Designing a minibinder for bacterial ribosomal protein bL21

The target is the bacterial large ribosomal subunit protein bL21.

Target sequence: MFAVIQTGGKQYKVASGDVIRVEKLAGEAGAEVVLDQVLMVGDKIGVPVVAGASVKATVVAQARGEKIIVFKKRRRQNSRRKNGHRQDLTILRITDISAG

Starting binder sequence: GRRFEQIPAGLGGRHEIVIRLERKASDEEEALYNMFIFRSETNELLLSATLTYRELRNILRRRISPERFERIIRRLEAQ

Modelled complex:
């Protein structure tokens, strides 16, 4: 069984045991997070959410915002400007999916 | 152009959503399908997901007949 959840303005298709990277959420490693914005679970489709459904996860890590520089030297030799952007991400392990 | 199918669906005989399906272009051995769900009244995209055949069958099983499901799959797989 899978669910589609929404958090941080993004959607994720998840099943129990999955590890996903989401927009930053509060919590230290080991903390439990309950995701209640469930758009779809089992054969149920929310409009906009499936009432009573939830997804539980454990925080695996908080990934700090870091400057990410991507060089495509083999593909391109243009002086493409370095794009530094910082991503504050929370790494979650999905532990339970409840259809309500 | 690309083949797609649309299925109006809803609760209590009202069509609250439209389910749009297309075959995902892929070299993968397992067939995959893109599903997009729109709110009927506004055409707002509510969600999208990439599904296997089994996952898609499970979602549609209570919304359309098995015969209609198979016809839709055949049309999505055809050129």
């Amino acid at each position: 069984m899978f669910a589609v959840i929404q958090t941080g303005g993004k959607q994720y298709k998840v099943a129990s045991g999955d590890v996903i990277r989401v927009e930053k959420l509060a919590g230290e490693a080991g903390a439990e997070v309950v995701l209640d914005q469930v758009l779809m679970v089992g054969d149920k489709i929310g409009v906009p959410v499936v009432a009573g459904a939830s997804v539980k996860a454990t925080v695996v890590a908080q990934a700090r915002g870091e400057k990410i520089i991507v060089f495509k030297k083999r593909r391109r030799q243009n002086s493409r400007r370095k794009n530094g952007h910082r991503q504050d991400l929370t790494i979650l392990r999905i532990t339970d999916i409840s259809a309500g | 152009g690309r083949r797609f199918e649309q299925i109006p669906a809803g609760l209590g005989g009202r069509h609250e959503i439209v389910i749009r399906l297309e075959r995902k272009a892929s070299d993968e051995e397992e067939a995959l399908y893109n599903m997009f769900i729109f709110r009927s009244e506004t055409n707002e995209l509510l969600l999208s997901a990439t599904l296997t055949y089994r996952e898609l069958r499970n979602i549609l099983r209570r919304r359309i007949s098995p015969e209609r499901f198979e016809r839709i799959i055949r049309r999505l797989e055809a050129q």

All structures and binding effects described here, however plausible, are computed predictions and have not been measured.

The first candidate carries the binder mutations L51H+N58D. Our model suggests that they severely hinder recognition of the target. In the starting design, which serves as the template, L51 of strand 4 rests against target F2, while N58 of the first helix grazes target G42 and D43. The candidate cannot be placed reliably. Histidine may be too polar a partner for F2, and aspartate may be repelled by D43.

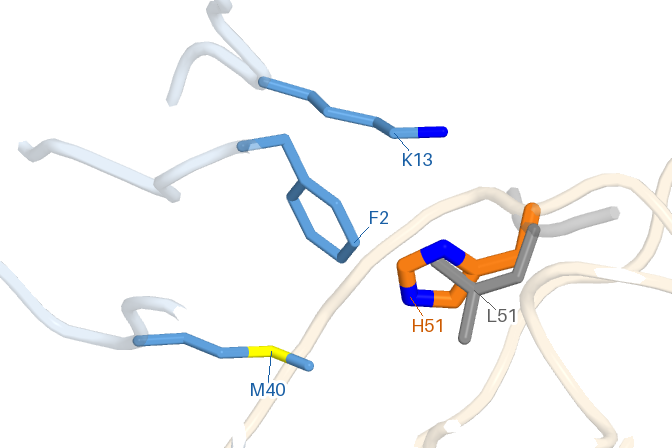
L51H overlaid on the template's pose near target F2, K13 and M40, with old side chains gray, new ones orange and target residues blue. Each close-up shows one of several predicted models, with close polar atoms joined by dashes; the text follows the consensus of the predictions, so the two can differ.

The predicted consequence of H15L+I19L is greatly weakened binding. Binder H15 lies in a loop without lasting target contact, and I19 in strand 2 only brushes target I45. Such marginal contacts do not explain why the candidate finds no dependable pose.

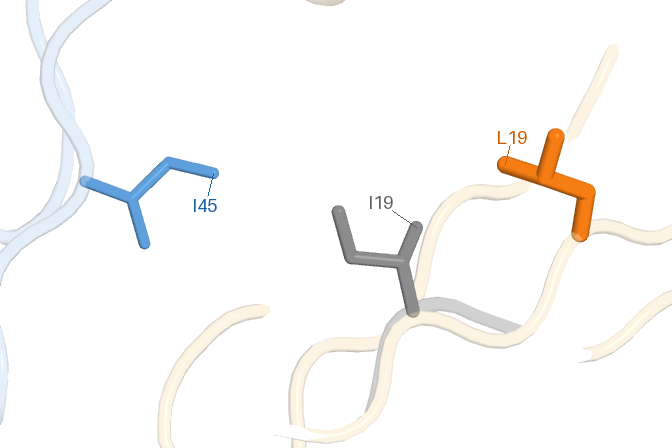
I19L overlaid on the template's pose, beside target I45.

Against the target, the L47A+E55T form is predicted to perform far worse than the template. Binder L47 in strand 4 nestles against target L39 and M40, and E55 in the helix touches target F2 and forms a salt bridge with target K13. The candidate's position is uncertain, plausibly because alanine gives up hydrophobic surface and threonine gives up the charge.

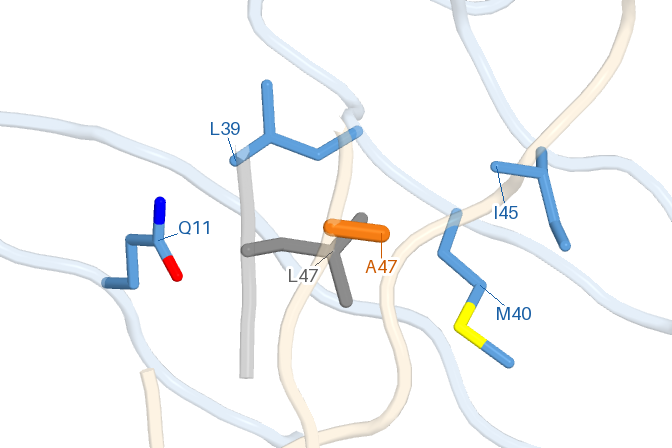
L47A overlaid on the template's pose, among target Q11, L39, M40 and I45.

I19M+L51K+E55D appears, in the model, to impair binding severely. The binder adopts another pose, in which none of the mutated residues holds on to the target. Lysine would bring a charge to the nonpolar contact with target F2, and aspartate, though still acidic, may be too short to reach target K13 as glutamate does.

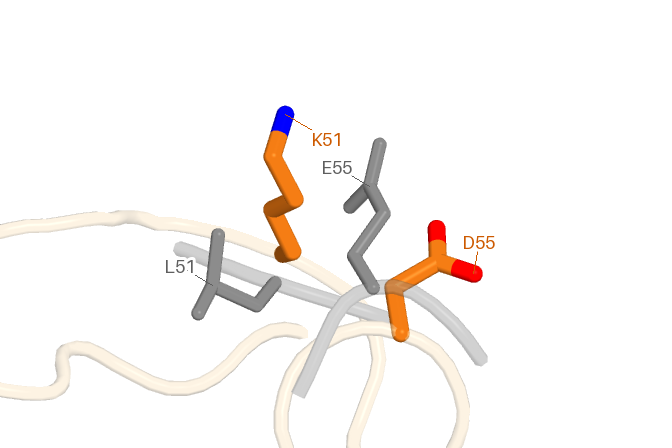
E55D and L51K, with the template overlaid on the candidate's pose.

Our model suggests that R39L+A49G+L51M strongly hinders recognition. In the template, R39 of strand 3 and A49 of strand 4 lightly touch target V47 and V4, respectively. The pose changes, and these contacts disappear along with that of position 51 to target F2. Methionine remains hydrophobic but is more flexible than leucine, and glycine may loosen the strand.

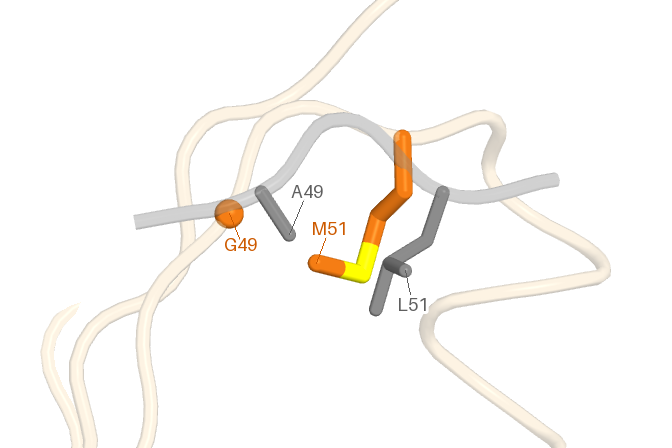
L51M and A49G, with the template overlaid on the candidate's pose.

The expected consequence of L47M+A49K+E55D is much weaker binding. No reliable complex emerges. Lysine at binder position 49 would put a long, positive side chain near target V4 and K13, just as the shortened acid at 55 may lose its hold on K13. Methionine could also fit target L39 and M40 less well than leucine.

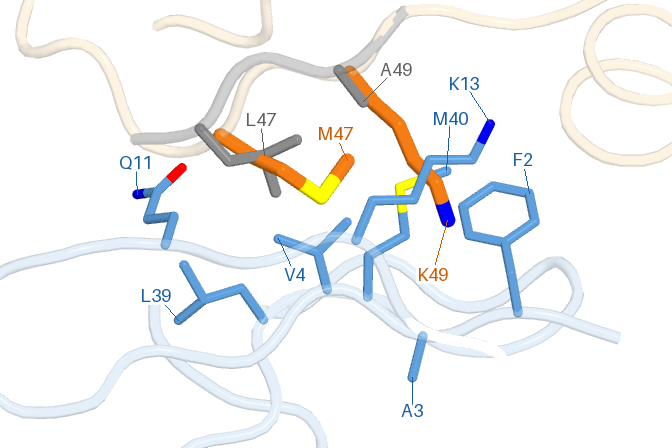
L47M and A49K overlaid on the template's pose, near target F2, V4, K13, L39 and M40.

The N58E+R62K form is predicted to bind far less well than the template. Lysine preserves the contact and salt bridge that R62, in the loop after the helix, makes with target D43. E58 just skims that same acid, which may be unfavorable, and binder I17 loses its contact with target I45. These modest changes hardly account for so large a decline.

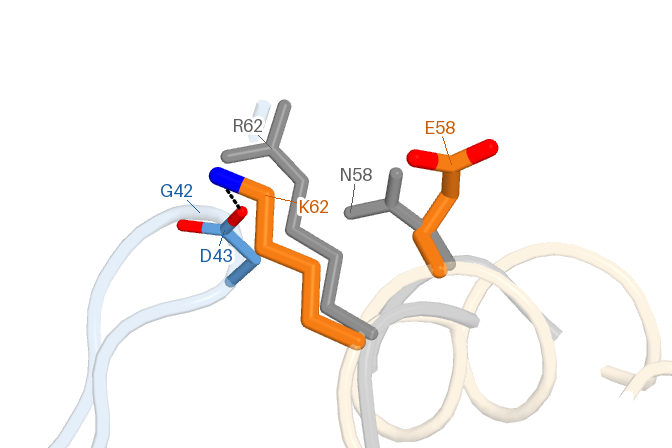
R62K and N58E beside target G42 and D43.

E16F+I37E+R63Y appears to impair predicted binding greatly. In the template, E16 of strand 2 grazes target V47, while I37 of strand 3 and the loop residue R63 both lean on target I45. R63 also hydrogen bonds to the backbone of target D43. The candidate has no trustworthy pose, perhaps because glutamate puts a charge against I45 and tyrosine cannot reproduce arginine's hydrogen bond.

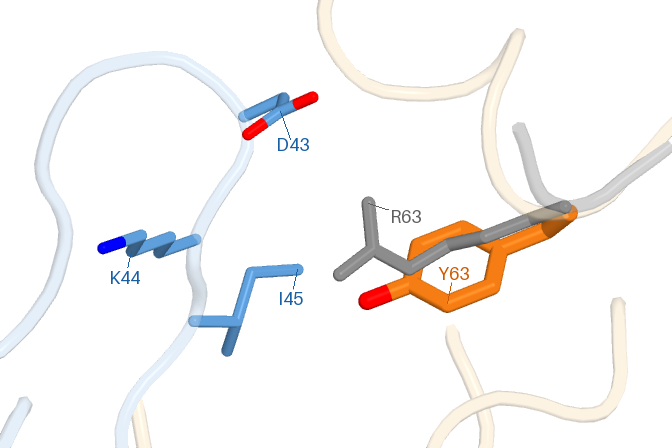
R63Y overlaid on the template's pose, near target D43, K44 and I45.

Our model suggests that L46Y+R62A sharply hinders recognition. The binder sits differently, losing both the backbone hydrogen bond from L46 in strand 4 to target Q11 and the salt bridge from R62 to target D43. Alanine cannot form the bridge. Tyrosine could in principle keep a backbone bond, so any harm it does may come from its bulk.

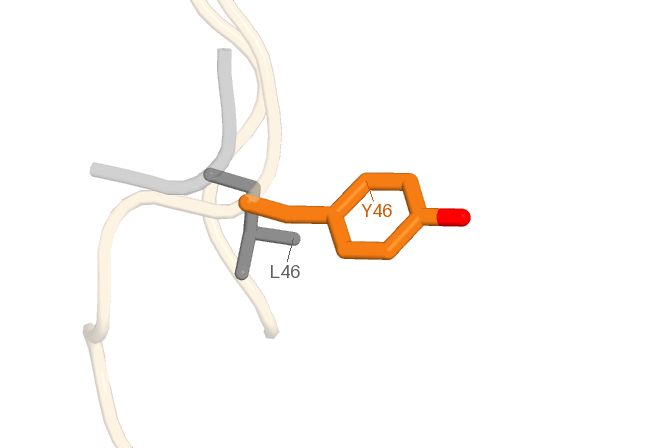
L46Y, with the template overlaid on the candidate's pose.

The predicted consequence of H15P+I37V is strengthened binding. Binder V37 keeps the contact that isoleucine makes with target I45, and I59 in the helix now reaches I45 as well. The smaller valine may let the hydrophobic side chains settle together more closely. P15, like the histidine before it, has no persistent target contact, but could stiffen its loop. Either mutation may be responsible, and both pass into the new template.

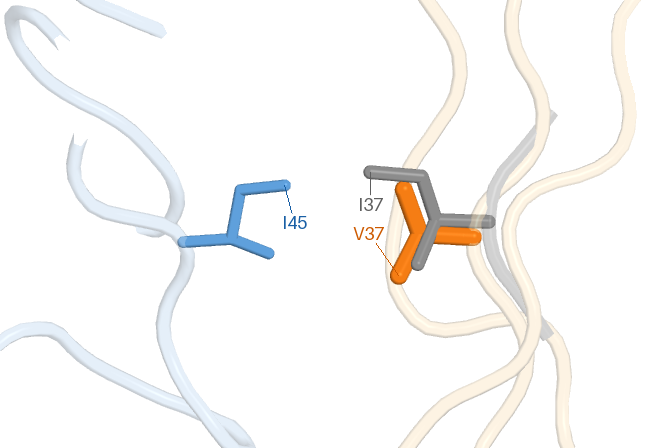
I37V beside target I45.

Against the target, the E16R+L46Q+I59A form is expected to perform far worse than this new template. Binder L46 now lies against target V47 in addition to bonding with Q11, and I59 spans target M40, D43 and I45. The model cannot place the candidate with confidence. Polar glutamine and small alanine probably strip away hydrophobic contact, while the effect of reversing the charge at the peripheral position 16 is unclear.

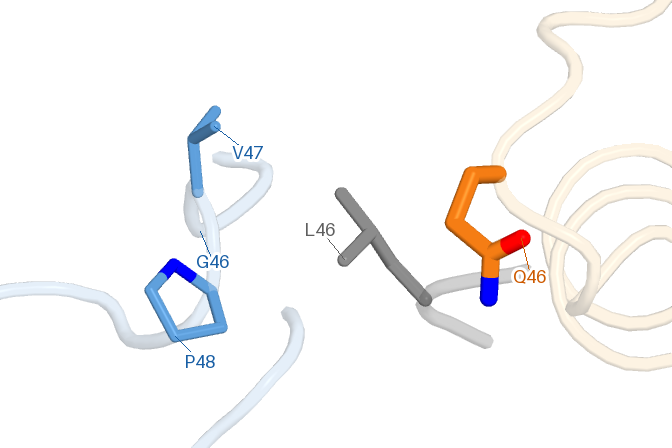
L46Q overlaid on the template's pose, near target G46, V47 and P48.

Y33F+R62P appears, by prediction, to impair binding severely. Position 33 in binder strand 3 makes no regular target contact with either ring. P62 still touches target D43 but cannot form a salt bridge, and neighboring R61 loses its own bridge to D43. Binder I17 and L46 also come away from target V47, so the disturbance extends well beyond the mutated loop.

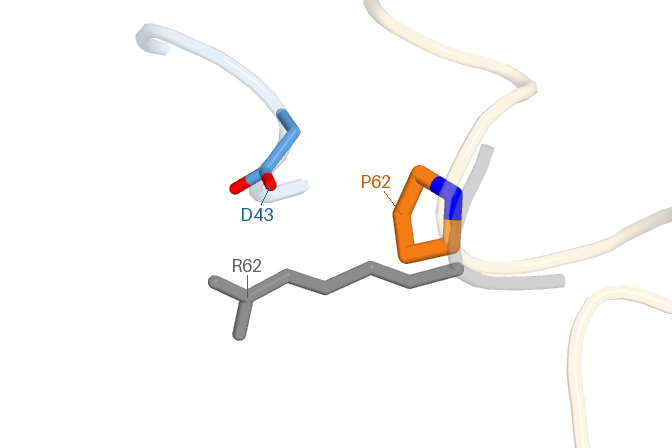
R62P beside target D43.

Our model suggests that I17V+L51R greatly hinders recognition. In the template, I17 of strand 2 covers target I45 and V47, and L51 meets target F2. No convincing pose remains. Valine may be too short to span the pair, and arginine brings a positive charge to a nonpolar contact near target K13.

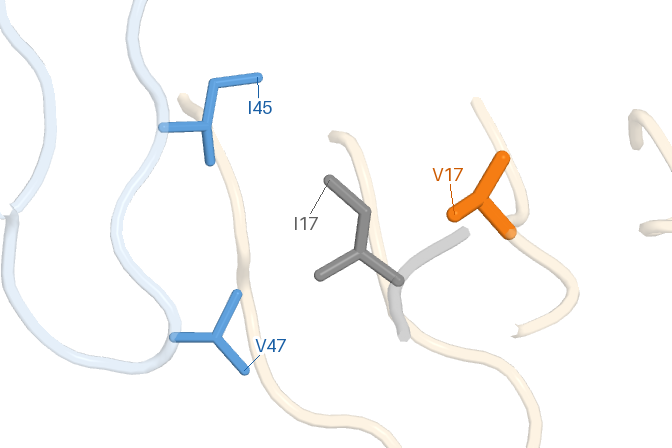
I17V overlaid on the template's pose, near target I45 and V47.

The computed consequence of T50W+R62H is greatly weakened binding. The template's T50 makes a backbone hydrogen bond to target K13, and R62 pairs with target D43, whereas the candidate's placement is unresolved. Replacing threonine, which favors strands, with bulky tryptophan may disturb the backbone alignment. Histidine, mostly uncharged, is unlikely to keep the salt bridge.

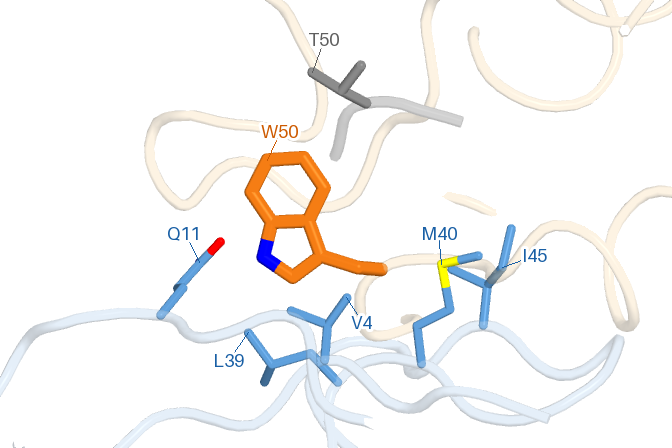
T50W overlaid on the template's pose, with target V4, Q11, L39, M40 and I45.

The Q6E+A49V+R62P form is predicted to bind better than the template. Where binder A49 only grazes target V4, valine fits against both V4 and K13, and its branched side chain suits a strand. Position 6 in strand 1 stays out of steady contact. P62 again touches target D43, and the salt bridges from positions 61 and 62 again vanish. Since R62P also occurs in a much poorer candidate, its effect seems to depend on its companions, and those bridges are evidently dispensable here. A49V is the likeliest source of the gain, though it is not tested alone. All three mutations enter the template.

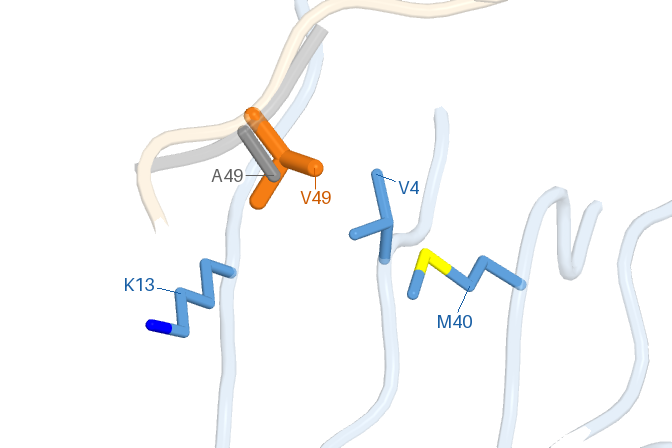
A49V among target V4, K13 and M40.

I17M+L51F+I59V appears in the model to impair binding greatly. In the template, I17 contacts target I45 and V47, L51 contacts target F2 and M40, and I59 contacts target M40, D43 and I45. Every replacement is hydrophobic, yet the candidate has no secure pose. This suggests that length and shape matter at one or more of these sites.

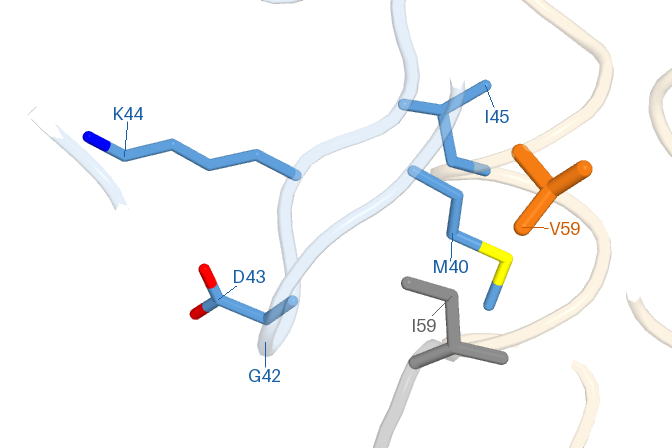
I59V overlaid on the template's pose, near target M40, D43 and I45.

The best design overall carries Q6E+H15P+I37V+A49V+R62P. It is predicted to bind far better than the starting design, and its interface is modelled with confidence.

Final binder sequence: GRRFEEIPAGLGGRPEIVIRLERKASDEEEALYNMFVFRSETNELLLSVTLTYRELRNILRPRISPERFERIIRRLEAQ

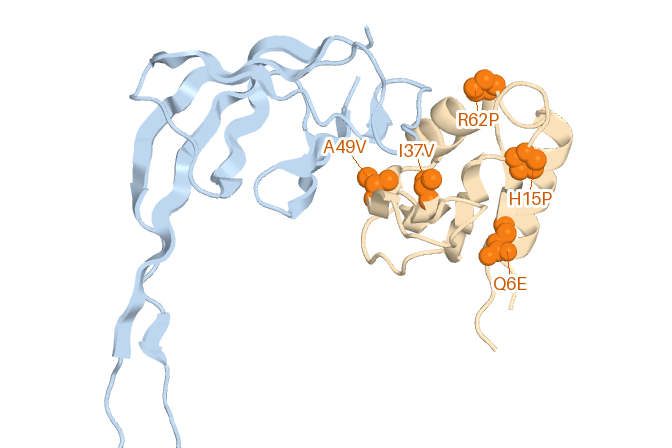
The final complex, with the target pale blue, the binder pale orange and side chains that differ from the start shown as orange spheres.

The predictions favor a binder whose strand 4 lies along the target's strand, with backbone hydrogen bonds from L46 and S48 to target Q11 and from T50 to target K13. Closely fitted hydrophobic side chains accompany these bonds: leucine at 46 for target V47 and P48, leucine at 47 for target L39 and M40, valine at 49 for target V4 and K13, and leucine at 51 for target F2 and M40. Binder M35 also covers M40, while I17, I19, V37 and I59 gather around target I45. Among polar contacts, the favored design keeps glutamate at 55 for target K13 and arginine at 63 for the backbone of target D43. A positive charge at 62 is not essential.

The predictions argue against polar or charged side chains at these hydrophobic sites, large rings along strand 4, and shorter side chains at 17, 47, 55 and 59. Even hydrophobic substitutes for L51 occur only in poorer candidates. Because every candidate combines mutations, these preferences remain inferences about individual positions.